# Shaping a nanobody against a HicA toxin

An aspartate on a strand of the target, next to a leucine and close to a helix, is the landmark of this binding site. The target is a bacterial HicA family toxin from a type II toxin-antitoxin system, and the binder is a nanobody. The structures and outcomes here are all computed, with no affinity measurements behind them.

Target sequence: MNTERLLRKIKQGNVNNVALADLHRLLVGLGFDLARVRGSHHVYSHLECREIVNVQEVGGQAKPYQVRQIAHLIDRYNLELEA

Starting nanobody: QVQLQESGGGLVQPGGSLRLSCAASGSTSDILAVGWYRQAPGKQREQVATIGARGATDYADSVKGRFTISRDNAKNTVYLQMNSLKPEDTAVYYCNAVYLSGSSAAYTSWGQGTQVTVSS

Co-folded model of the target and the binder:
Amino acid sequence: MNTERLLRKIKQGNVNNVALADLHRLLVGLGFDLARVRGSHHVYSHLECREIVNVQEVGGQAKPYQVRQIAHLIDRYNLELEA
Amino acid sequence: QVQLQESGGGLVQPGGSLRLSCAASGSTSDILAVGWYRQAPGKQREQVATIGARGATDYADSVKGRFTISRDNAKNTVYLQMNSLKPEDTAVYYCNAVYLSGSSAAYTSWGQGTQVTVSS
């Protein structure tokens, strides 16, 4: 699923059936950077966002609670896809 | 798949400098991060420095101010500039890459390692 379509999907509250690779691409497109990897945990940071985002690599799909947390961060910090 | 080749290790005196290179090849377009790790005899492998796809860096406390990680995207190569080297920096240095392939999980590739020895 392309990044713009995924962004619209999760902002509408549809947090299920999100492929992990697509979530990683969305985070990068929103300006997050993968600063640290610990086992299955991929820790992202963002220059304009105080919180870190942890993506746990379990199965091929992102957990709905992680997607929901990311959707909340997008709204809180008014994050937008970069050109 | 991503393949990694380290180079630049060697013997250097305390206070000296070395520059390590990690050249990536294969499917490099989806690399999310490249990191340098080191392992001394009898110790666990530890993170030294990481650089993300957007240039964010993270360093171990023991190397801050002395080591600098950087990237040349045109060459698909990540560098570790090591200054003010100490005997405690003696280790095999490994690079790794975290990358995406398809729509599943992220993957990790490791290089073979390059020896750095800091001795009088």

Residues are numbered sequentially along each chain, without an antibody numbering scheme. Every edit is in the nanobody, and each round is compared with the parent, the best design so far.

At the outset, CDR2 hydrogen-bonds to target D33. Binder L32, A33 and V98 gather around target L34, while CDR3 reaches the target helix bearing A21, H24 and R25.

## CDR2 and the edges of the site

Round 1 makes A53L and G102L, at residues whose backbones hydrogen-bond to target D33 and R25, respectively. The pair is predicted to be deleterious. L53 keeps its bond, but L102 only grazes R25, and binder L32 and L100 lose contacts with the helix. Glycine may permit a loop shape that leucine resists.

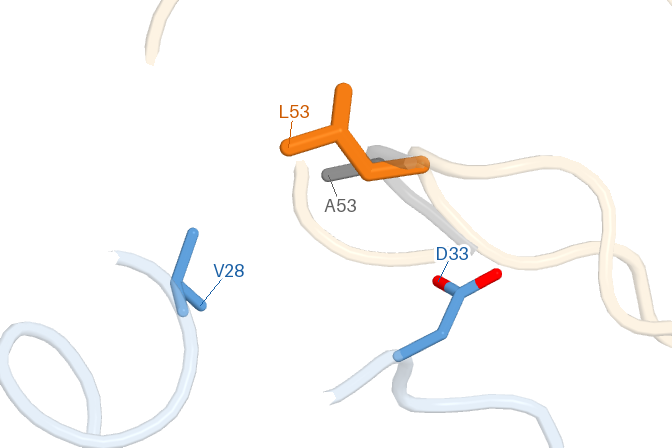
A53L near target V28 and D33, with the old side chain gray, the new one orange and target residues blue. Only one of the repeated predictions is pictured each time, with dashes for its possible hydrogen bonds; the text counts only contacts that most of the models share.

Round 2 combines A56N and L100Y. A56 lies against target D33 and bonds to it through the backbone, while L100 rests on target A21, H24 and R25. The variant ranks far worse and cannot be placed reliably on the target. Either larger side chain might crowd its site, but there are no dependable contacts to check.

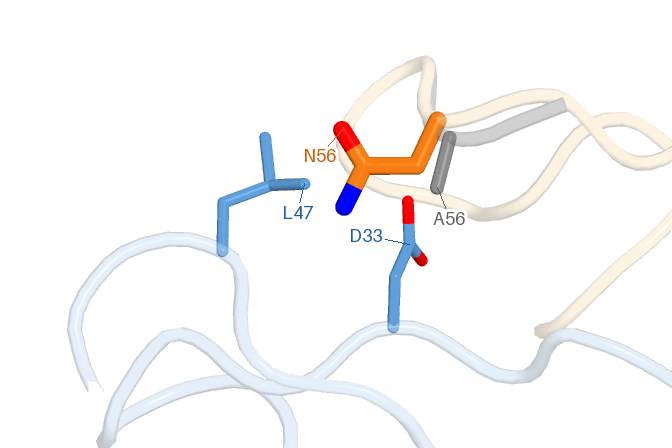
A56N with target D33 and L47.

Round 3 tries D30E, at a position without steady target contact, and G52I, where glycine skims target D33 and L34. The edits are predicted to destabilize the complex severely, and again no trustworthy binding mode emerges. A branched side chain at 52 may leave CDR2 too little room to approach the strand.

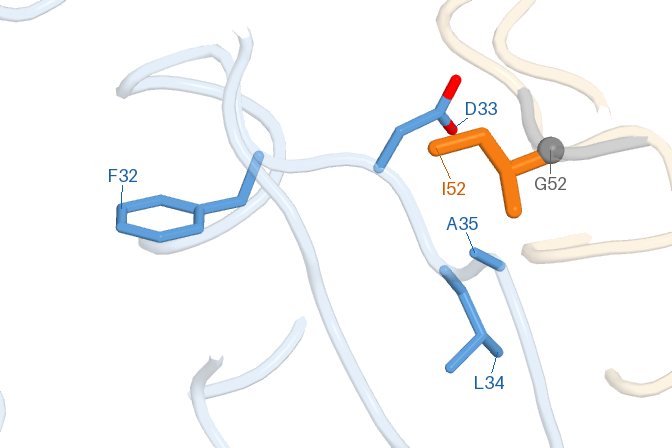
G52I laid onto the parent's pose, with target F32, D33, L34 and A35.

## CDR3 and the residues around target L34

Round 4 introduces S103T and A106P. S103 brushes target A19 and A21, and the backbone of A106 bonds to target E57. The result is predicted to be beneficial, and both edits pass into the parent. T103 makes only light contacts, whereas P106 trades the bond for packing against target H24 and E57. Its ring plausibly fills space while stiffening the loop, although the edits are not tested separately.

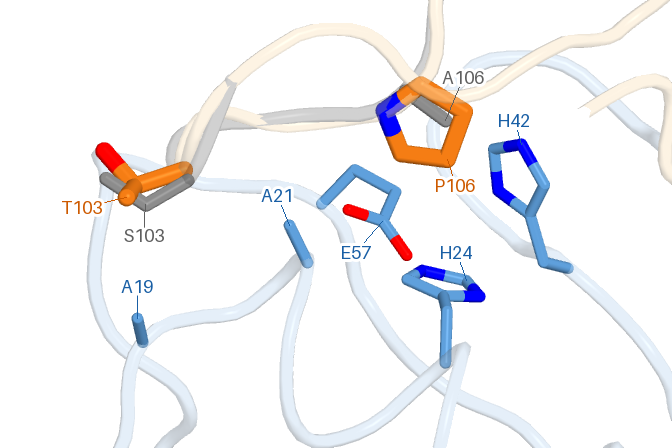
A106P and S103T with target A19, A21, H24, H42 and E57.

Round 5 pairs A33P with S104A. Binder A33 contacts target L34, and S104 lightly meets target L20 and A21. This design ranks far worse. P33 still reaches L34, but the nanobody shifts, gaining contacts along target A35 to V37 while binder L100 and G102 release R25. Proline may distort the CDR1 backbone enough to pull the interface off the helix.

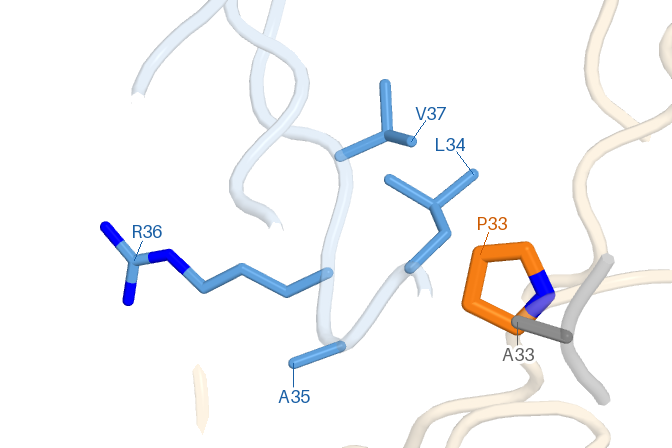
A33P with target L34, A35, R36 and V37.

Round 6 makes T50F and A53I. T50 touches target A35, and A53 has its backbone bond to target D33. The pair is predicted to stabilize the complex and is carried forward. F50 spreads across target L34, A35, R36 and V37, while I53 preserves the bond. The broad ring likely covers the strand better than threonine, and the gain comes despite a lost salt bridge between binder D58 and target R36.

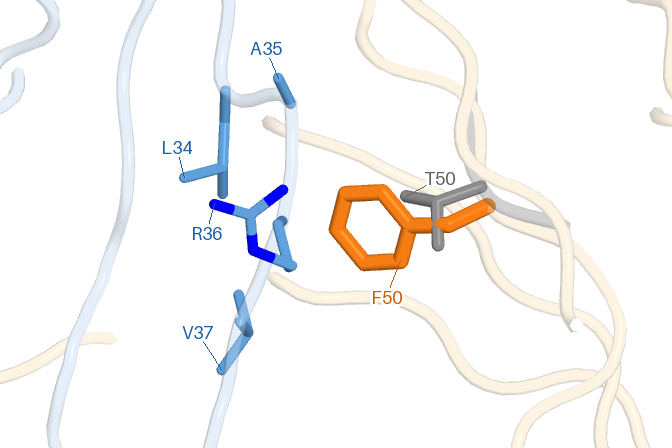
T50F with target L34, A35, R36 and V37.

Round 7 tests L100E and S104K. L100 lies across target A21, H24 and R25, with S104 just reaching L20 and A21. The predicted effect is strongly deleterious. E100 retains only R25, K104 scarcely meets A21, and the backbone bond from binder T103 to A21 disappears. Although glutamate could complement arginine, no salt bridge forms, suggesting that this patch prefers nonpolar coverage.

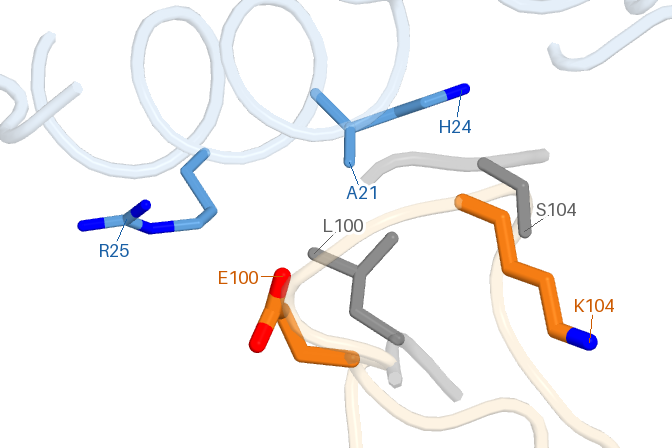
L100E and S104K with target A21, H24 and R25.

Round 8 brings G55A and V98A. The backbone of G55 bonds to target D33, and V98 sits against target L34. The variant ranks far worse. A55 keeps the bond, but A98 nearly loses L34. Shortening valine probably leaves a hydrophobic gap, and replacing glycine may also strain the CDR2 turn.

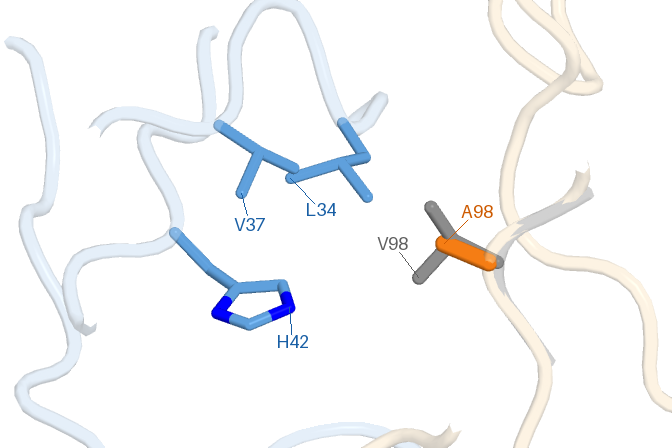
V98A with target L34, V37 and H42.

Round 9 combines V98L and P106A, replacing the valine against target L34 and the proline now against target H24 and H42. The complex is predicted to be greatly destabilized. L98 still contacts L34, but A106 merely brushes target E57. Lost proline packing is a likely cost, and leucine may fit less neatly than valine.

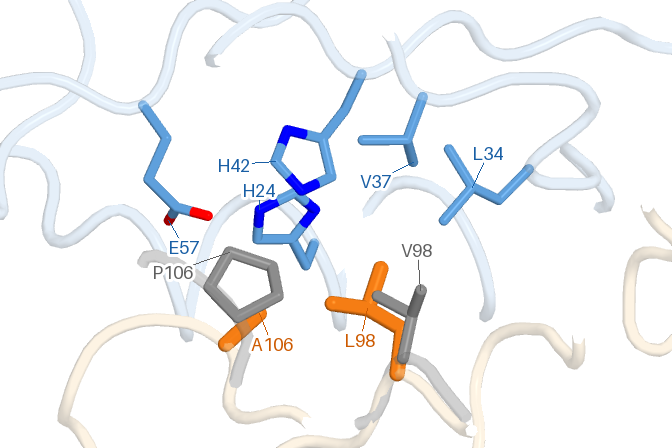
V98L and P106A with target H24, L34, V37, H42 and E57.

Round 10 makes L32Y and G102F. L32 contacts target L34, and the G102 backbone bonds to target R25. The design ranks far worse. Y32 lies against target V28 instead of L34, and F102 leans on R25 without the bond. Both rings find neighbours, but apparently at the expense of better interactions.

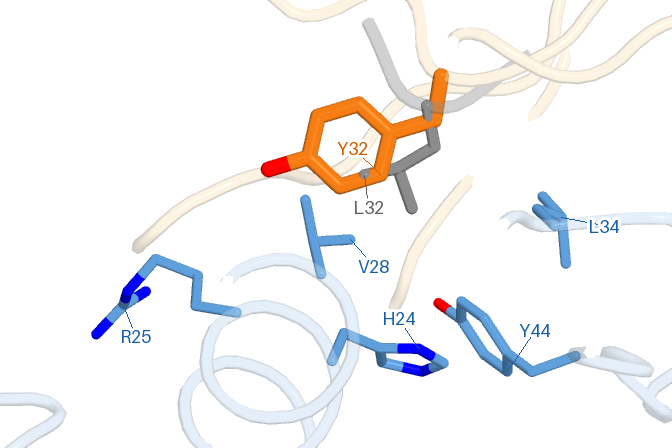
L32Y with target H24, R25, V28, L34 and Y44.

## The target strand and histidines

Round 11 restores two starting residues with I53A and P106A. I53 bonds through its backbone to target D33, and P106 contacts target H24 and H42. The reversal is predicted to be deleterious. A53 keeps the bond, while A106 only skims the histidines and binder T103 loses its bond to target A21. This fits a role for proline in holding CDR3, though isoleucine may matter too.

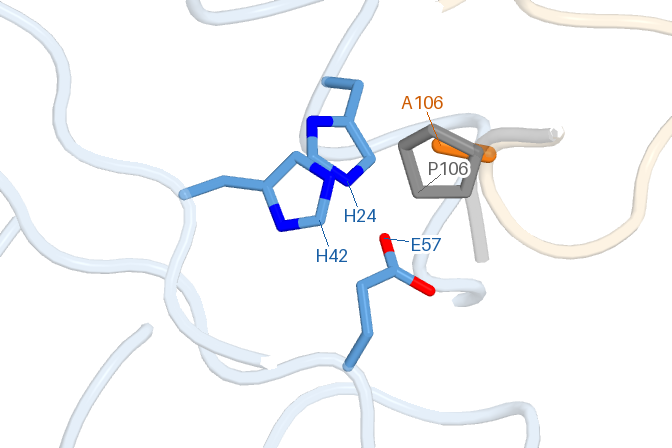
P106A with target H24, H42 and E57.

Round 12 tries F50H and T103A. F50 covers target L34 through V37, and T103 shares a backbone bond with target A21. The pair is predicted to be neutral, so the parent stays. H50 covers less but hydrogen-bonds to the backbone of L34 and A35, while A103 loses its bond. New polar contacts, including one from binder Q47 to target R38, may offset the losses.

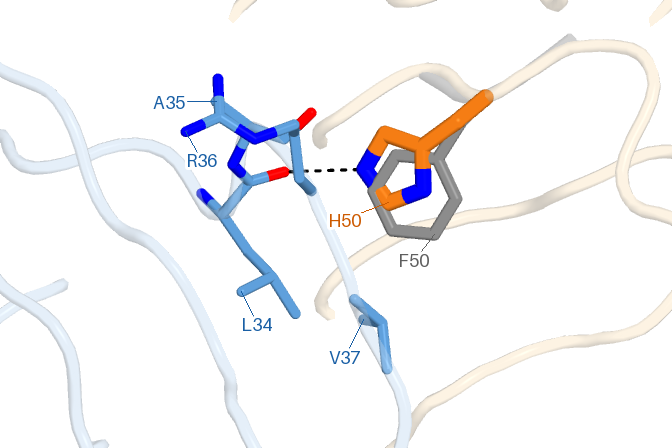
F50H with target L34, A35, R36 and V37.

Round 13 introduces A105G and Y107I. A105 rests against target E57, and Y107 has no steady target contact. The variant ranks better and becomes the parent. G105 lightly touches target L20, A21, H24 and E57, and I107 makes no lasting contact. These contacts do not explain the gain, which might come from an easier loop conformation.

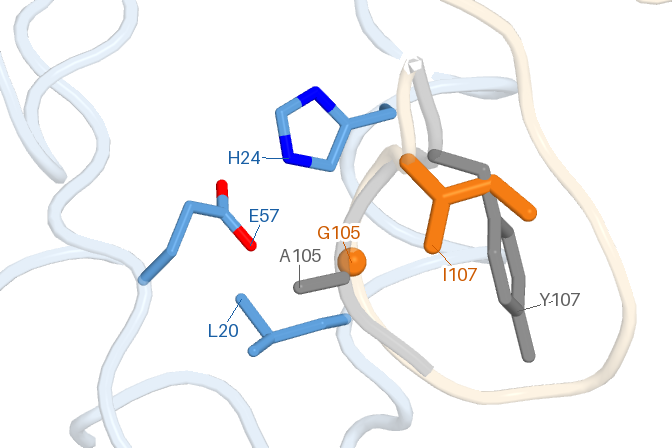
A105G and Y107I with target L20, H24 and E57.

Round 14 pairs F50V with R54Y. F50 spans target L34 to V37. R54 lies against target G31 and D33, bonds to D33 and the backbone of V28 and F32, and forms a salt bridge with target E82. The edits are predicted to destabilize the complex. V50 reaches only A35, and Y54 packs broadly but loses the F32 bond and the salt bridge. Reduced coverage and lost charge pairing could both contribute.

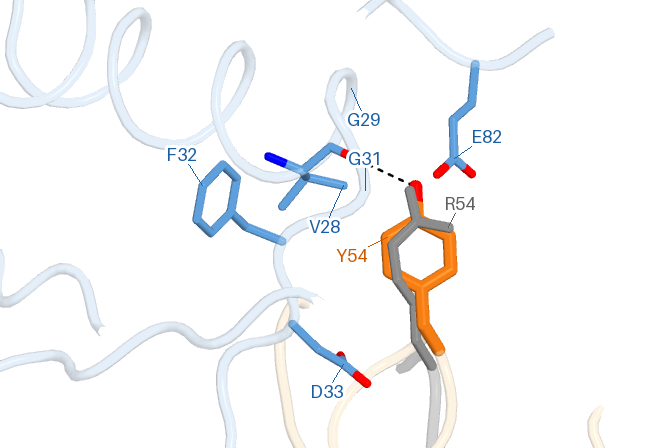
R54Y with target V28, G31, F32, D33 and E82.

Round 15 makes A56R and P106A. A56 contacts target D33 and A35, and P106 contacts target H24, H42 and E57. The design ranks worse. R56 gains a hydrogen bond to target S45 but leaves A35, while A106 regains its backbone bond to E57 but leaves H24. The added bonds seem not to repay the lost packing.

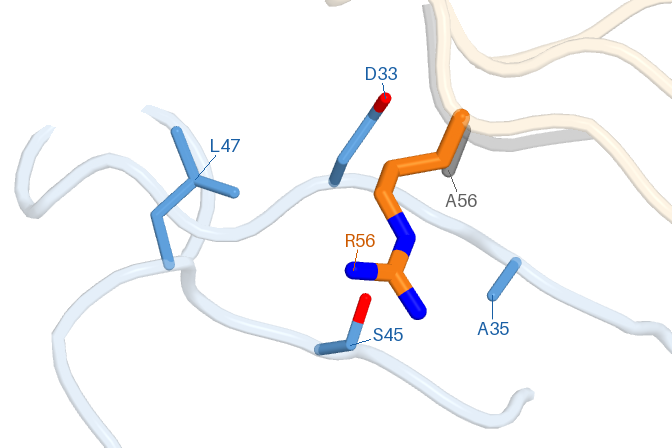
A56R with target D33, A35, S45 and L47.

Round 16 tests I53Q and P106F, at the residue backbone-bonded to target D33 and the proline against target H24, H42 and E57. The pair is predicted to be strongly deleterious. Q53 adds a bond to H24, and F106 reaches target L20 and H42, but binder V98 loses target L34 and binder R54 loses G31 and F32. The larger ring may push neighbouring contacts apart.

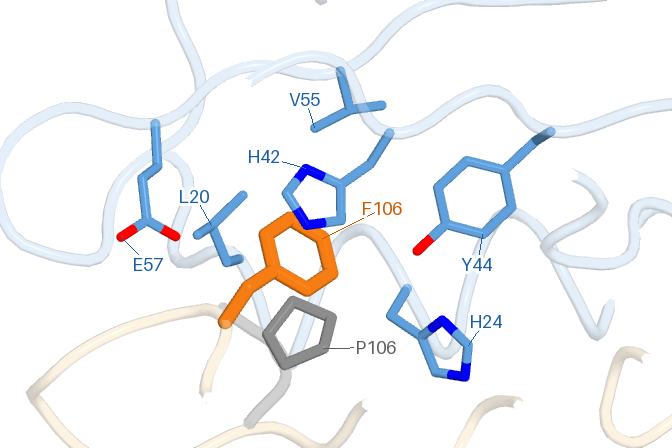
P106F with target L20, H24, H42, Y44 and E57.

Round 17 combines F50Y and T103V. F50 lies along target L34 to V37, and T103 is backbone-bonded to target A21. The variant ranks worse. V103 preserves that bond, whereas Y50 hardly reaches even A35. The added hydroxyl may prevent the ring from settling as phenylalanine does.

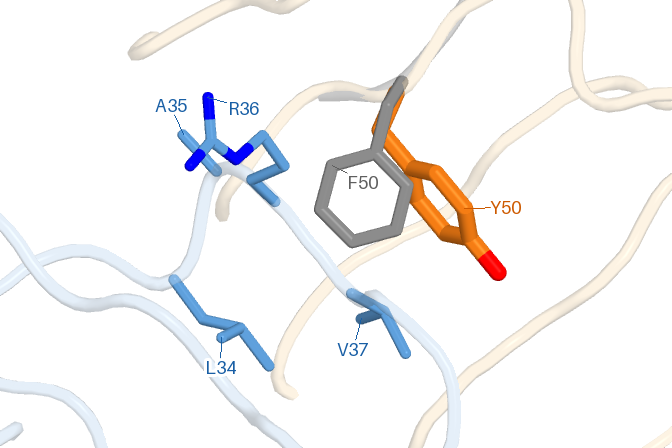
F50Y with target L34, A35, R36 and V37.

Round 18 brings R54V and P106H. R54 links target V28, G31, F32, D33 and E82, while P106 meets target H24, H42 and E57. The edits are predicted to destabilize the complex greatly. V54 keeps only D33. H106 touches both histidines and bonds to H42, but binder T103 loses its A21 bond. Valine's lack of reach and charge is a likely cause, perhaps compounded by a looser CDR3.

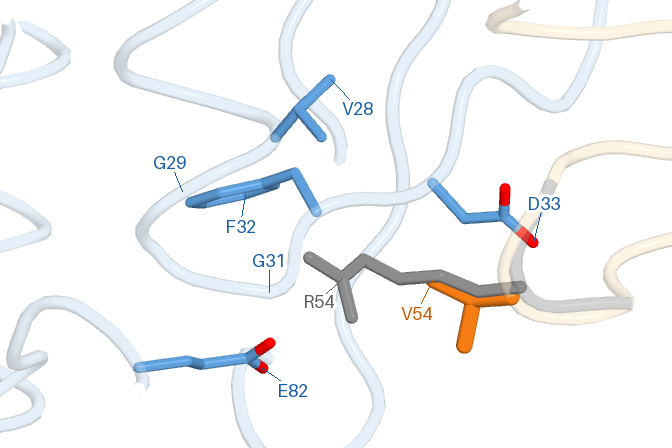
R54V with target V28, G31, F32, D33 and E82.

Round 19 makes F50Y and S104I. F50 covers target L34 to V37, and S104 now shares a backbone bond with target A21. The outcome is predicted to be deleterious. Y50 retains only V37, and both I104 and binder T103 lose their bonds to A21. Tyrosine again appears to fit poorly, and isoleucine may disturb the loop tip.

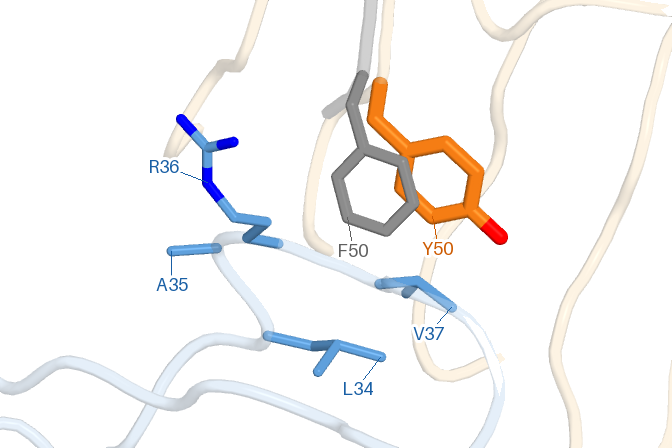
F50Y with target L34, A35, R36 and V37.

## The assembled interface

The best design comes from round 13 and carries T50F, A53I, S103T, A105G, A106P and Y107I. It ranks far better than the start, with a confidently predicted interface.

Final nanobody: QVQLQESGGGLVQPGGSLRLSCAASGSTSDILAVGWYRQAPGKQREQVAFIGIRGATDYADSVKGRFTISRDNAKNTVYLQMNSLKPEDTAVYYCNAVYLSGTSGPITSWGQGTQVTVSS

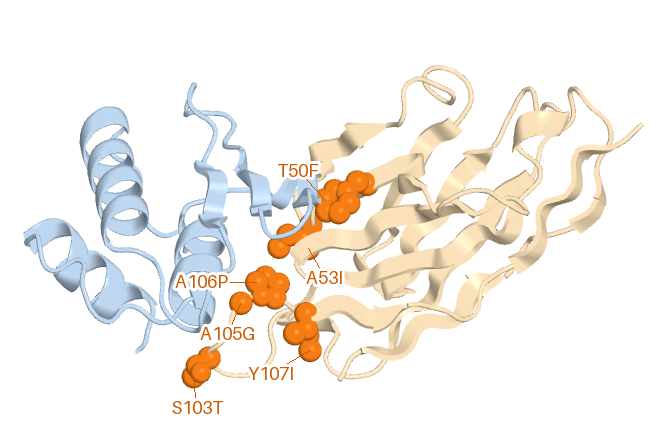
The final complex, with the target pale blue, the binder pale orange and side chains that differ from the start as orange spheres.

## What the target wants

Because the edits come in pairs, preferences at single positions remain inferences. The predictions favor a CDR2 whose backbone at 53 to 56 bonds to target D33, with small residues at 52, 55 and 56 and an arginine at 54 reaching target E82. They favor phenylalanine at 50 across the target strand, with histidine a possible alternative, and compact nonpolar L32, A33 and V98 around target L34.

On the target helix, they favor leucine at binder position 100, glycine at 102, and backbone bonds from T103 and S104 to target A21. Proline suits 106, against target H24 and H42, with G105 and I107 on either side.

The predictions argue against tyrosine or valine at 50, proline at 33, charge at 100 and bulk at the glycines. Above all, they disfavor gaining a new contact at the cost of established packing or backbone bonds.